The target is a DUF4333 domain-containing protein from Geodermatophilaceae.

Target sequence: MALAVLVVVAASTMSSPLGGTRLDPAAVERAVADQFEDREGVALELSCADELPVRDGATYSCAGRTVDGEPVTISITLTGEDGDYTWAAS

Starting nanobody, numbered sequentially along the chain: EVQLVESGGGLVQAGGSLRLSCAASGFLSGNTLMTWYRQAPGKEREWVAAIDSDGTANYADSVKGRFTISRDNSKNTVYLQMNSLKPEDTAVYYCNVEDRLTPILIKDYWGQGTQVTVSS

Predicted starting complex, target first:
Amino acid sequence: MALAVLVVVAASTMSSPLGGTRLDPAAVERAVADQFEDREGVALELSCADELPVRDGATYSCAGRTVDGEPVTISITLTGEDGDYTWAAS
Amino acid sequence: EVQLVESGGGLVQAGGSLRLSCAASGFLSGNTLMTWYRQAPGKEREWVAAIDSDGTANYADSVKGRFTISRDNSKNTVYLQMNSLKPEDTAVYYCNVEDRLTPILIKDYWGQGTQVTVSS
Repeated sequence: MALAVLVVVAASTMSSPLGGTRLDPAAVERAVADQFEDREGVALELSCADELPVRDGATYSCAGRTVDGEPVTISITLTGEDGDYTWAAS
Repeated sequence: EVQLVESGGGLVQAGGSLRLSCAASGFLSGNTLMTWYRQAPGKEREWVAAIDSDGTANYADSVKGRFTISRDNSKNTVYLQMNSLKPEDTAVYYCNVEDRLTPILIKDYWGQGTQVTVSS
């Protein structure tokens, strides 16, 4: 509740009156960071954009850093309209 | 598809009161955040008040003590009781509903707005 309220206030601009569907950035950050740690063996701190609109093929970049201090860029790609996505590190 | 309809706006003298309503038609999950915004001509949209599905309410400093947000979950309706109205409260008031569909997926809806005009 407080996070959603703060995000909307910080944006300050009302989007289209049609509304929309988006991924929760905090949930994506946690899920991807967990999967990254399982694959790479090192914890990742991840920060994505405030909004991640759902649109087939849309790609968003998140800034990451391993706890060892290595910078990592995570690319989030939406697959379809139902909130499914893939991710890749570079 | 969910549609939001605001009502209750109008013309009122300073010091007066109005009660805004926003009714959602269609299905909403049990995890929603309902928010009122307002926008005066030539100004950016301003967050006014919000209430979550547990009934926890938050207010902008400019309206605390004068406005009260409430909701009726059985009707999927949010209300804004506006007391002690001032000319600076003049704006179009918009209803927003954020519906958390899954732990990761959020959908939001906007109403068309209702005009509130406070004359001095």

Every structure and every effect on binding described here is a computed prediction, not a measurement.

What happens with glycine in place of the binder's Asp108? This CDR3 aspartate forms a salt bridge with target Arg22 and a backbone hydrogen bond with target Gly20. Predicted affinity holds steady, and the starting design remains the parent, the design we edit next. The pose shifts and the salt bridge disappears, but the backbone bond survives, suggesting that this charge is dispensable.

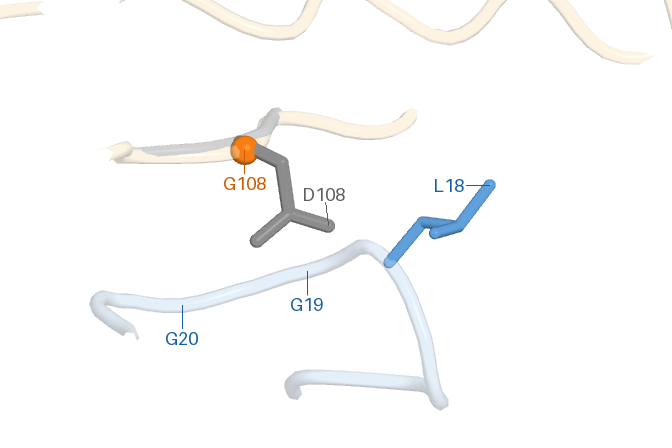
Glycine (orange) in place of Asp108 (gray), with target Leu18, Gly19 and Gly20 (blue) and the old binder laid onto the new pose. Only one of the repeated predictions is pictured each time, with dashes for its possible hydrogen bonds; the description keeps to bonds found in a majority of the models.

What about serine in place of Thr56, a CDR2 residue with no steady contact with the target? The edit is predicted neither to stabilize nor to destabilize the complex, so the parent stays. The pose shifts, but serine makes no lasting contact either, and the lost methyl group probably has little to do here.

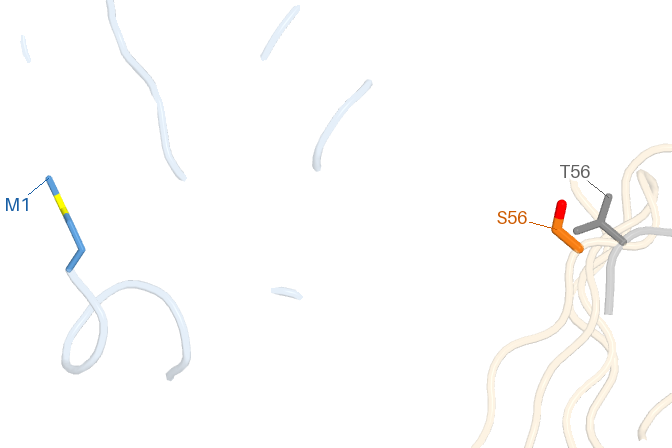
Serine in place of Thr56, shown with target Met1.

How does the binder fare with tryptophan in place of Tyr109? This tyrosine sits in CDR3 and has no consistent partner on the target. Predicted affinity rises, and the variant becomes the parent. The pose moves, yet tryptophan makes no steady contact either, so the contacts do not explain the gain.

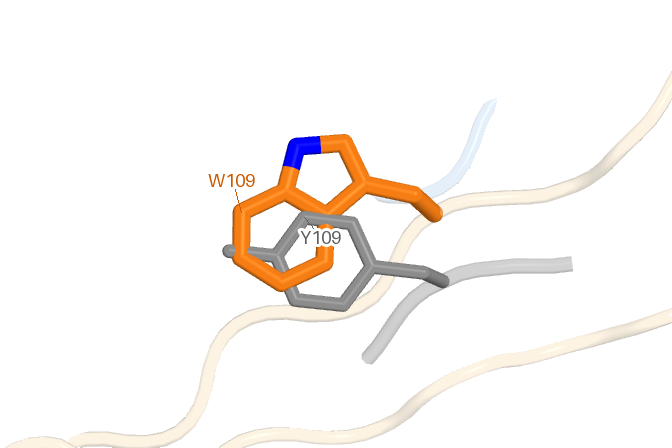
Tryptophan in place of Tyr109, with no target residue near enough to draw.

What would you expect from valine in place of Ile104? This CDR3 isoleucine rests against target Ala27, Val28 and Tyr85, while its backbone hydrogen-bonds to that of Asp24. Predicted affinity is about the same, and we keep the parent. In a shifted pose, valine retains the backbone bond and Ala27 but loses Val28 and Tyr85, so the longer reach appears unnecessary.

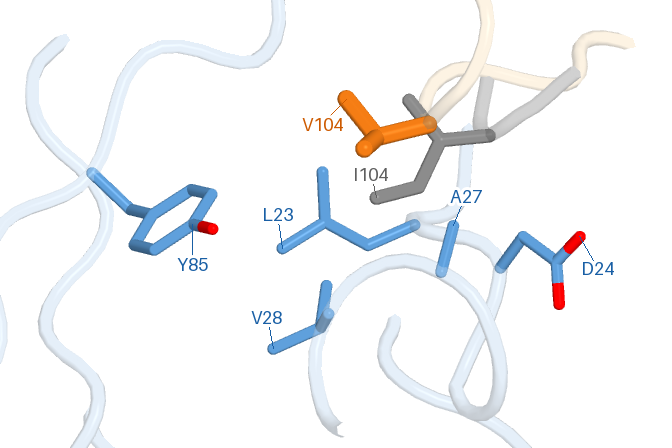
Valine in place of Ile104, with target Leu23, Asp24, Ala27, Val28 and Tyr85.

What if one trial combines methionine in place of Ile106 with glutamate in place of Asp108? Ile106, also in CDR3, pairs its backbone with target Arg22 and lies against Arg22 and Asp24. Asp108 hydrogen-bonds to target Gly20 and forms a salt bridge with Arg22. Together the edits are predicted to destabilize the complex severely, and neither is kept. No reliable pose emerges. Either longer side chain might disturb the backbone pairing, but this trial cannot separate them.

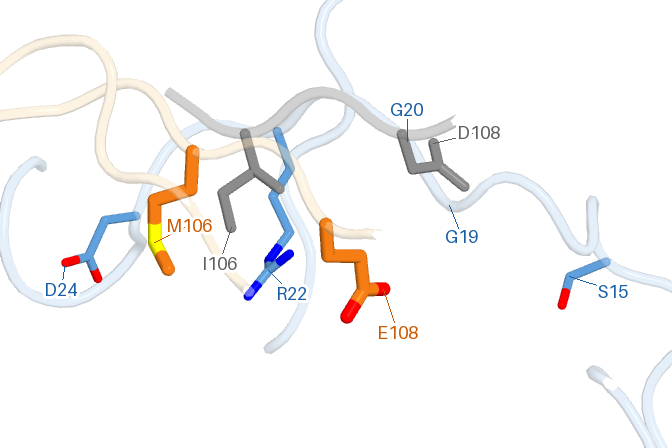
Methionine in place of Ile106 and glutamate in place of Asp108, with target Gly19, Gly20, Arg22 and Asp24.

How about isoleucine in place of Leu105, the CDR3 residue that leans on target Thr21? Predicted affinity hardly moves, and the parent stands. As the pose adjusts, isoleucine meets target Gly83 instead, and the binder's Ile104 trades target Val28 and Tyr85 for Leu23. These hydrophobic arrangements seem roughly equivalent.

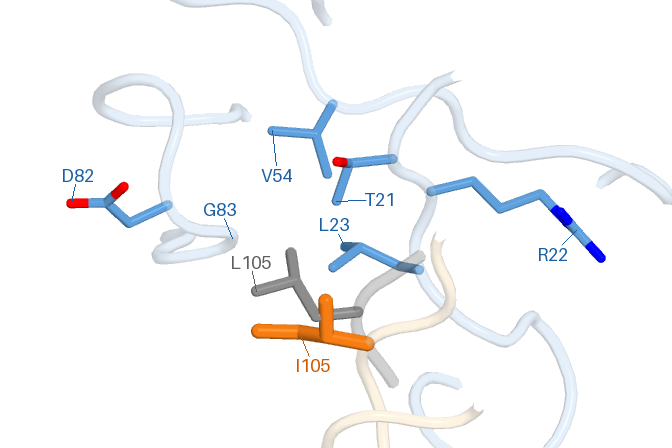
Isoleucine in place of Leu105, with target Thr21, Leu23, Asp82 and Gly83.

What does proline in place of Ile106 do? Recall that this isoleucine touches target Arg22 and Asp24 and shares a backbone hydrogen bond with Arg22. Predicted affinity falls steeply, and the edit is dropped. The binder can no longer be placed with confidence. Proline lacks an amide hydrogen and constrains the chain, so it plausibly disrupts the backbone pairing, though losing isoleucine's shape may matter too.

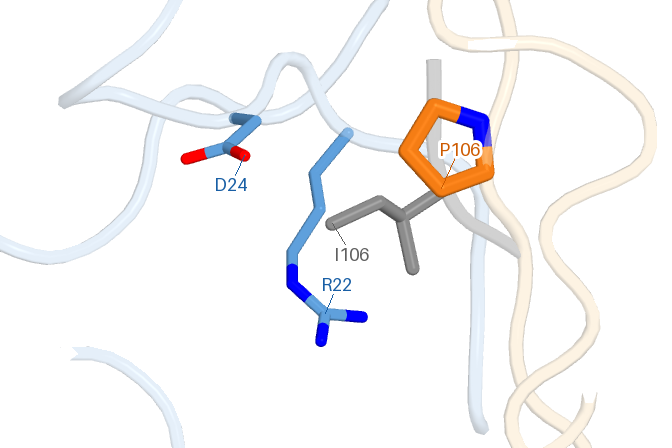
Proline in place of Ile106, laid onto the parent's pose beside target Arg22 and Asp24.

And what of arginine in place of Leu105, which puts a charge where leucine touches target Thr21? The edit is predicted to destabilize the complex greatly, so leucine stays. Arginine contacts target Thr21 and Asp82 and hydrogen-bonds to the Asp82 backbone. The binder's Ile104 again swaps Val28 and Tyr85 for Leu23, a swap that carries no apparent penalty with Ile105. The contacts do not explain the loss, though confining a long, charged side chain may be costly.

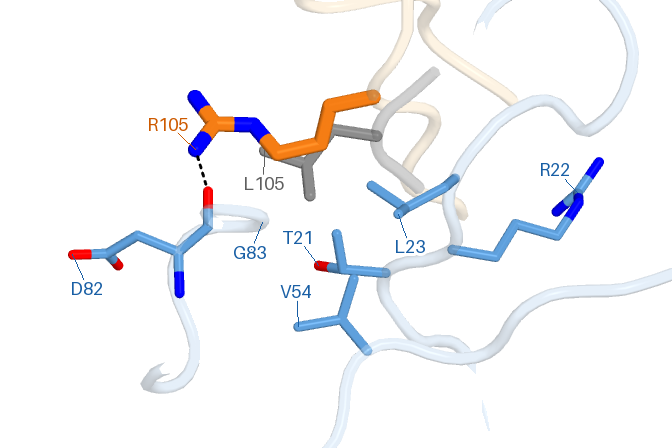
Arginine in place of Leu105, with target Thr21, Leu23, Asp82 and Gly83.

What follows from tryptophan in place of Asp108? The aspartate still has its hydrogen bonding to target Gly20 and its salt bridge to Arg22. This edit is predicted to stabilize the complex, and it joins Trp109 in the new parent. In a shifted pose, tryptophan keeps the backbone bond and lies over target Gly19 and Gly20. The binder's Trp110 leaves target Pro17 and gains a backbone hydrogen bond with Leu18. Glycines leave the main chain exposed, which probably offers a good surface for a flat ring.

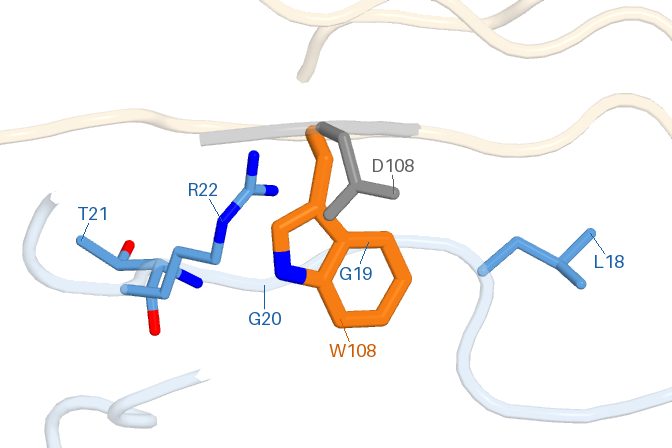
Tryptophan in place of Asp108, with target Leu18 through Arg22 and the old binder laid onto the new pose.

How does tyrosine in place of Trp108 compare, given that tryptophan covers target Gly19 and Gly20 and bonds to the Gly20 backbone? Predicted affinity is essentially unchanged, and the parent keeps tryptophan. Tyrosine preserves those contacts and also reaches target Thr21 and Arg22, while the binder's Lys107 loses touch with Thr21. Either aromatic face seems to serve.

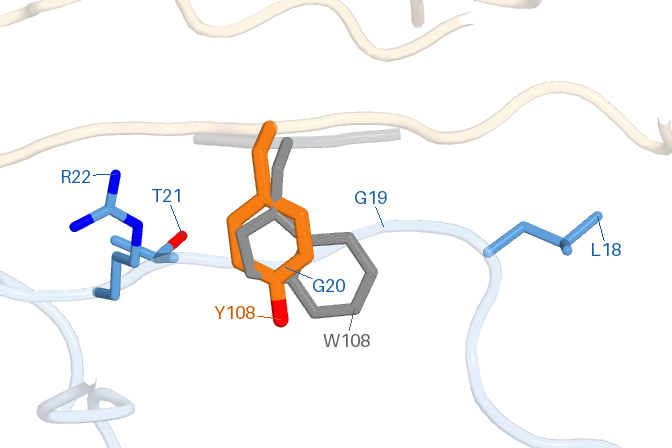
Tyrosine in place of Trp108, with target Leu18 through Arg22.

What happens with tryptophan in place of Ile106? Here the isoleucine sits against target Arg22 and Asp24, its backbone paired with Arg22. There is a large fall in predicted affinity, and the parent is retained. With no dependable pose to inspect, we can only infer that the bulky ring fits poorly where the chains run close together.

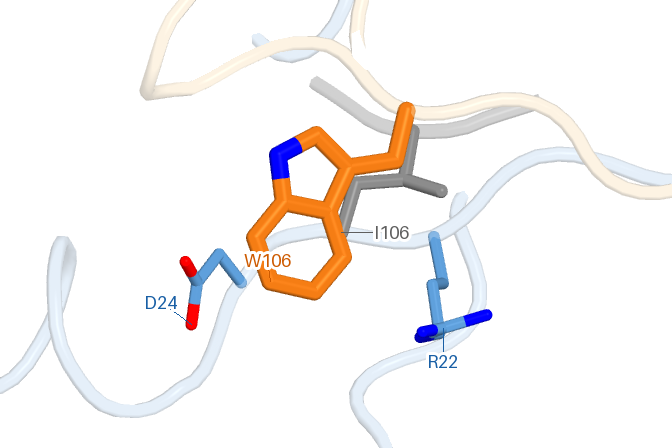
Tryptophan in place of Ile106, laid onto the parent's pose beside target Arg22 and Asp24.

What would you guess for phenylalanine in place of Leu105? In this parent, leucine touches target Thr21 and Asp82. The edit is predicted to destabilize the complex strongly and is set aside. The variant's pose is uncertain. Since phenylalanine is hydrophobic and arginine charged, their shared result suggests a limit on size at this position.

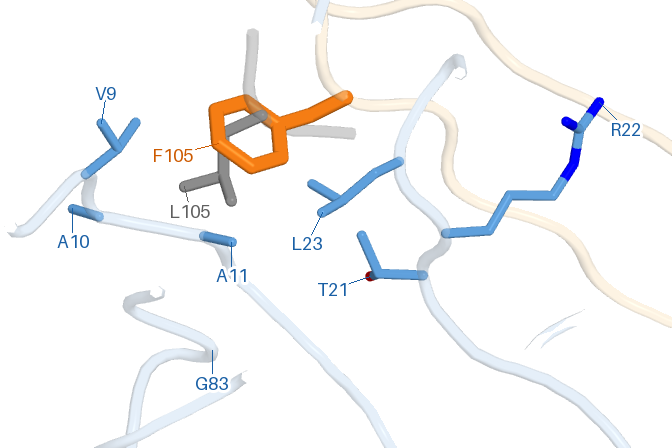
Phenylalanine in place of Leu105, with target residues including Thr21, Arg22, Leu23 and Gly83.

What about phenylalanine in place of Trp109, whose ring only grazes target Leu18 and Gly19? Predicted affinity stays level, and tryptophan remains. Phenylalanine brushes the same residues just as lightly. Nothing unique to tryptophan seems required, and its earlier advantage over tyrosine is still unexplained.

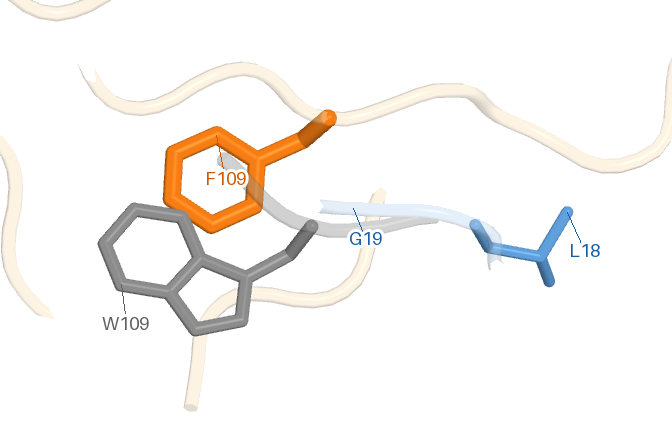
Phenylalanine in place of Trp109, with target Leu18 and Gly19.

How does the complex respond to histidine in place of Ile106? The edit puts a polar ring where isoleucine lies along target Arg22 and Asp24 and bonds to the Arg22 backbone. Predicted affinity falls sharply, so the parent stays. No convincing pose is found. Proline, tryptophan and histidine all lack isoleucine's beta-branched shape, which favors an extended backbone and may be what this pairing needs.

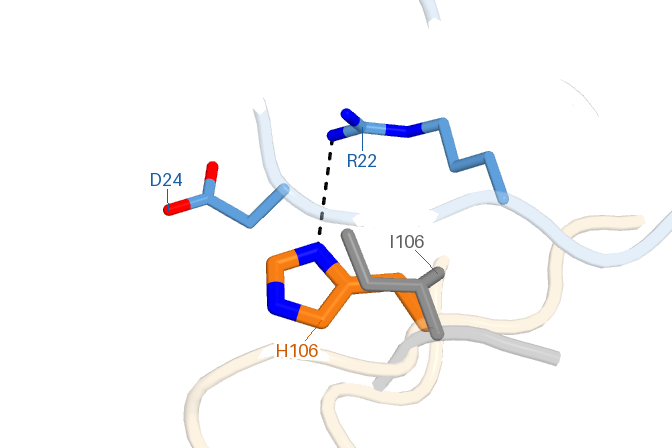
Histidine in place of Ile106, with target Arg22 and Asp24.

What do we get from valine in place of Ile104 together with valine in place of Leu105? Ile104 currently contacts target Leu23, Ala27, Val28 and Tyr85 and pairs with the Asp24 backbone, while Leu105 touches target Thr21 and Asp82. Predicted affinity rises, and both edits pass into the parent.

Val104 keeps Leu23, Ala27 and the backbone bond, Val105 meets target Gly83, and the binder's Lys107 gains a hydrogen bond to Thr21. Compact, beta-branched residues may help this stretch settle against the target's strand. Val104 alone is neutral in an earlier parent and Val105 is untested alone, so the credit belongs to the pair.

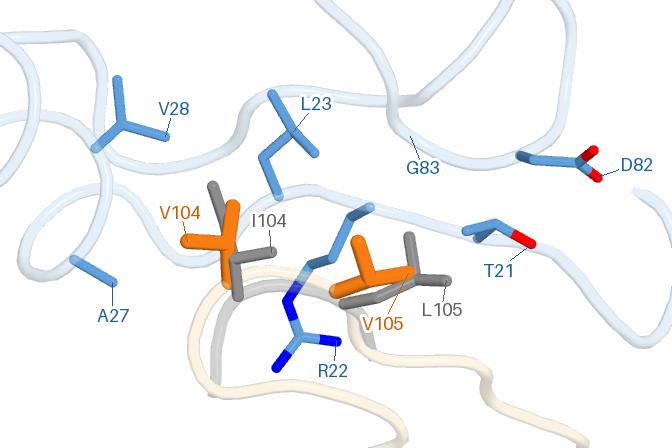
Valines in place of Ile104 and Leu105, with target Thr21, Leu23, Ala27, Val28, Asp82 and Gly83.

What is the effect of leucine in place of Arg100, a CDR3 residue that forms a salt bridge with target Asp24? The edit is predicted to destabilize the complex substantially, and arginine is kept. Leucine finds no steady partner on the target. It cannot answer the aspartate's negative charge, so the missing salt bridge is the likely cause.

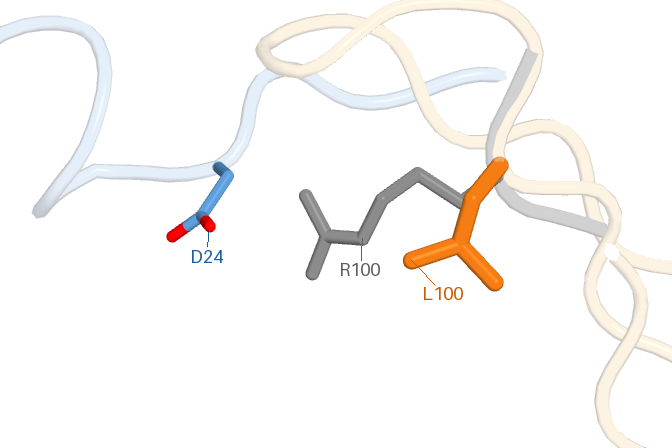
Leucine in place of Arg100, with target Asp24.

And how about leucine in place of Glu98, the CDR3 residue that forms a salt bridge with target Arg22? Predicted affinity falls a long way, and the parent is unchanged. The pose shifts, with leucine only skimming Arg22. With Asp108 already gone, the edit removes that arginine's remaining acidic partner on the binder, which probably accounts for the loss.

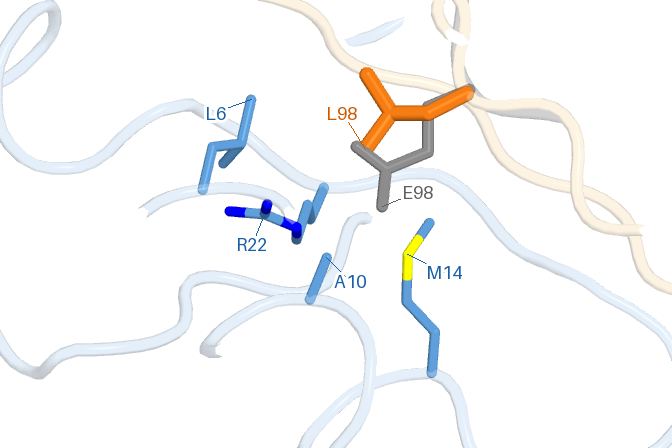
Leucine in place of Glu98, with target Leu6, Ala10, Met14 and Arg22 and the old binder laid onto the new pose.

What happens with aspartate in place of Trp108? The tryptophan now covers target Gly19, Gly20 and Thr21 and shares a backbone bond with Gly20. Predicted affinity falls, so tryptophan stays. In a shifted pose, aspartate hydrogen-bonds to Gly20 and restores its salt bridge to Arg22. However, the binder's Lys107 loses its hydrogen bond to Thr21, and its Trp110 exchanges the backbone bond with target Leu18 for packing against Pro17 and Leu18. The ring and the pose it supports appear to be worth more than this salt bridge.

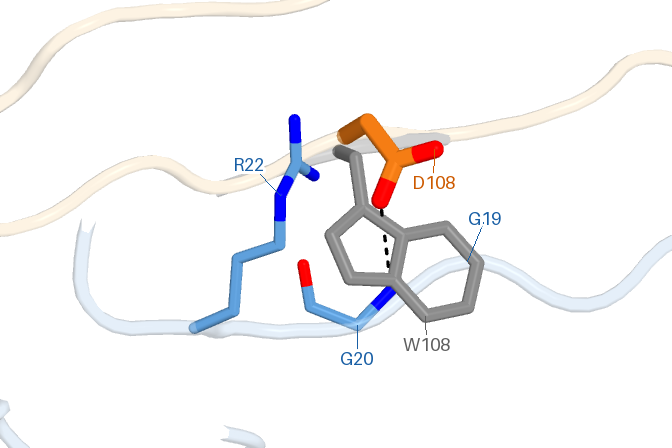
Aspartate in place of Trp108, with target Gly19, Gly20 and Arg22 and the old binder laid onto the new pose.

The best design overall carries valine in place of Ile104, valine in place of Leu105, tryptophan in place of Asp108 and tryptophan in place of Tyr109. Its predicted affinity is far above that of the start, and its interface is modelled with confidence.

Final sequence: EVQLVESGGGLVQAGGSLRLSCAASGFLSGNTLMTWYRQAPGKEREWVAAIDSDGTANYADSVKGRFTISRDNSKNTVYLQMNSLKPEDTAVYYCNVEDRLTPVVIKWWWGQGTQVTVSS

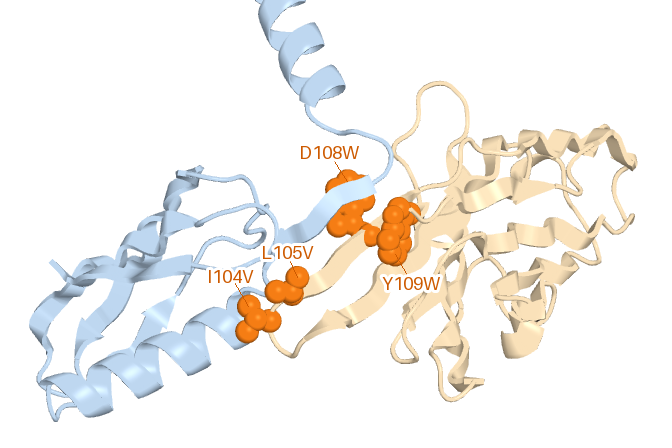
The whole final complex, with the target pale blue, the binder pale orange and the side chains that differ from the start as orange spheres.

So what does this target want from a binder? The predictions favor an extended CDR3 running alongside the target's strand, with backbone hydrogen bonds from binder positions 104, 106 and 108 to target Asp24, Arg22 and Gly20. The binder's framework continues the interface, with Trp110 bonding to the backbone of target Leu18 and Gln112 resting against the same residue. Complementary charges matter as well: an acid at binder position 98 for target Arg22, and a base at 100 for target Asp24.

Along the binder's paired stretch, the predictions favor valines together at 104 and 105, isoleucine at 106, and tryptophan or tyrosine at 108 over the target's glycines, with Lys107 meeting target Thr21. Tryptophan or phenylalanine suits 109, although it hardly contacts the target. They argue against large side chains such as arginine or phenylalanine at 105, proline or aromatic rings at 106, the combination of Met106 and Glu108, a return to aspartate at 108, and trading the charge at 98 or 100 for a hydrophobic side chain.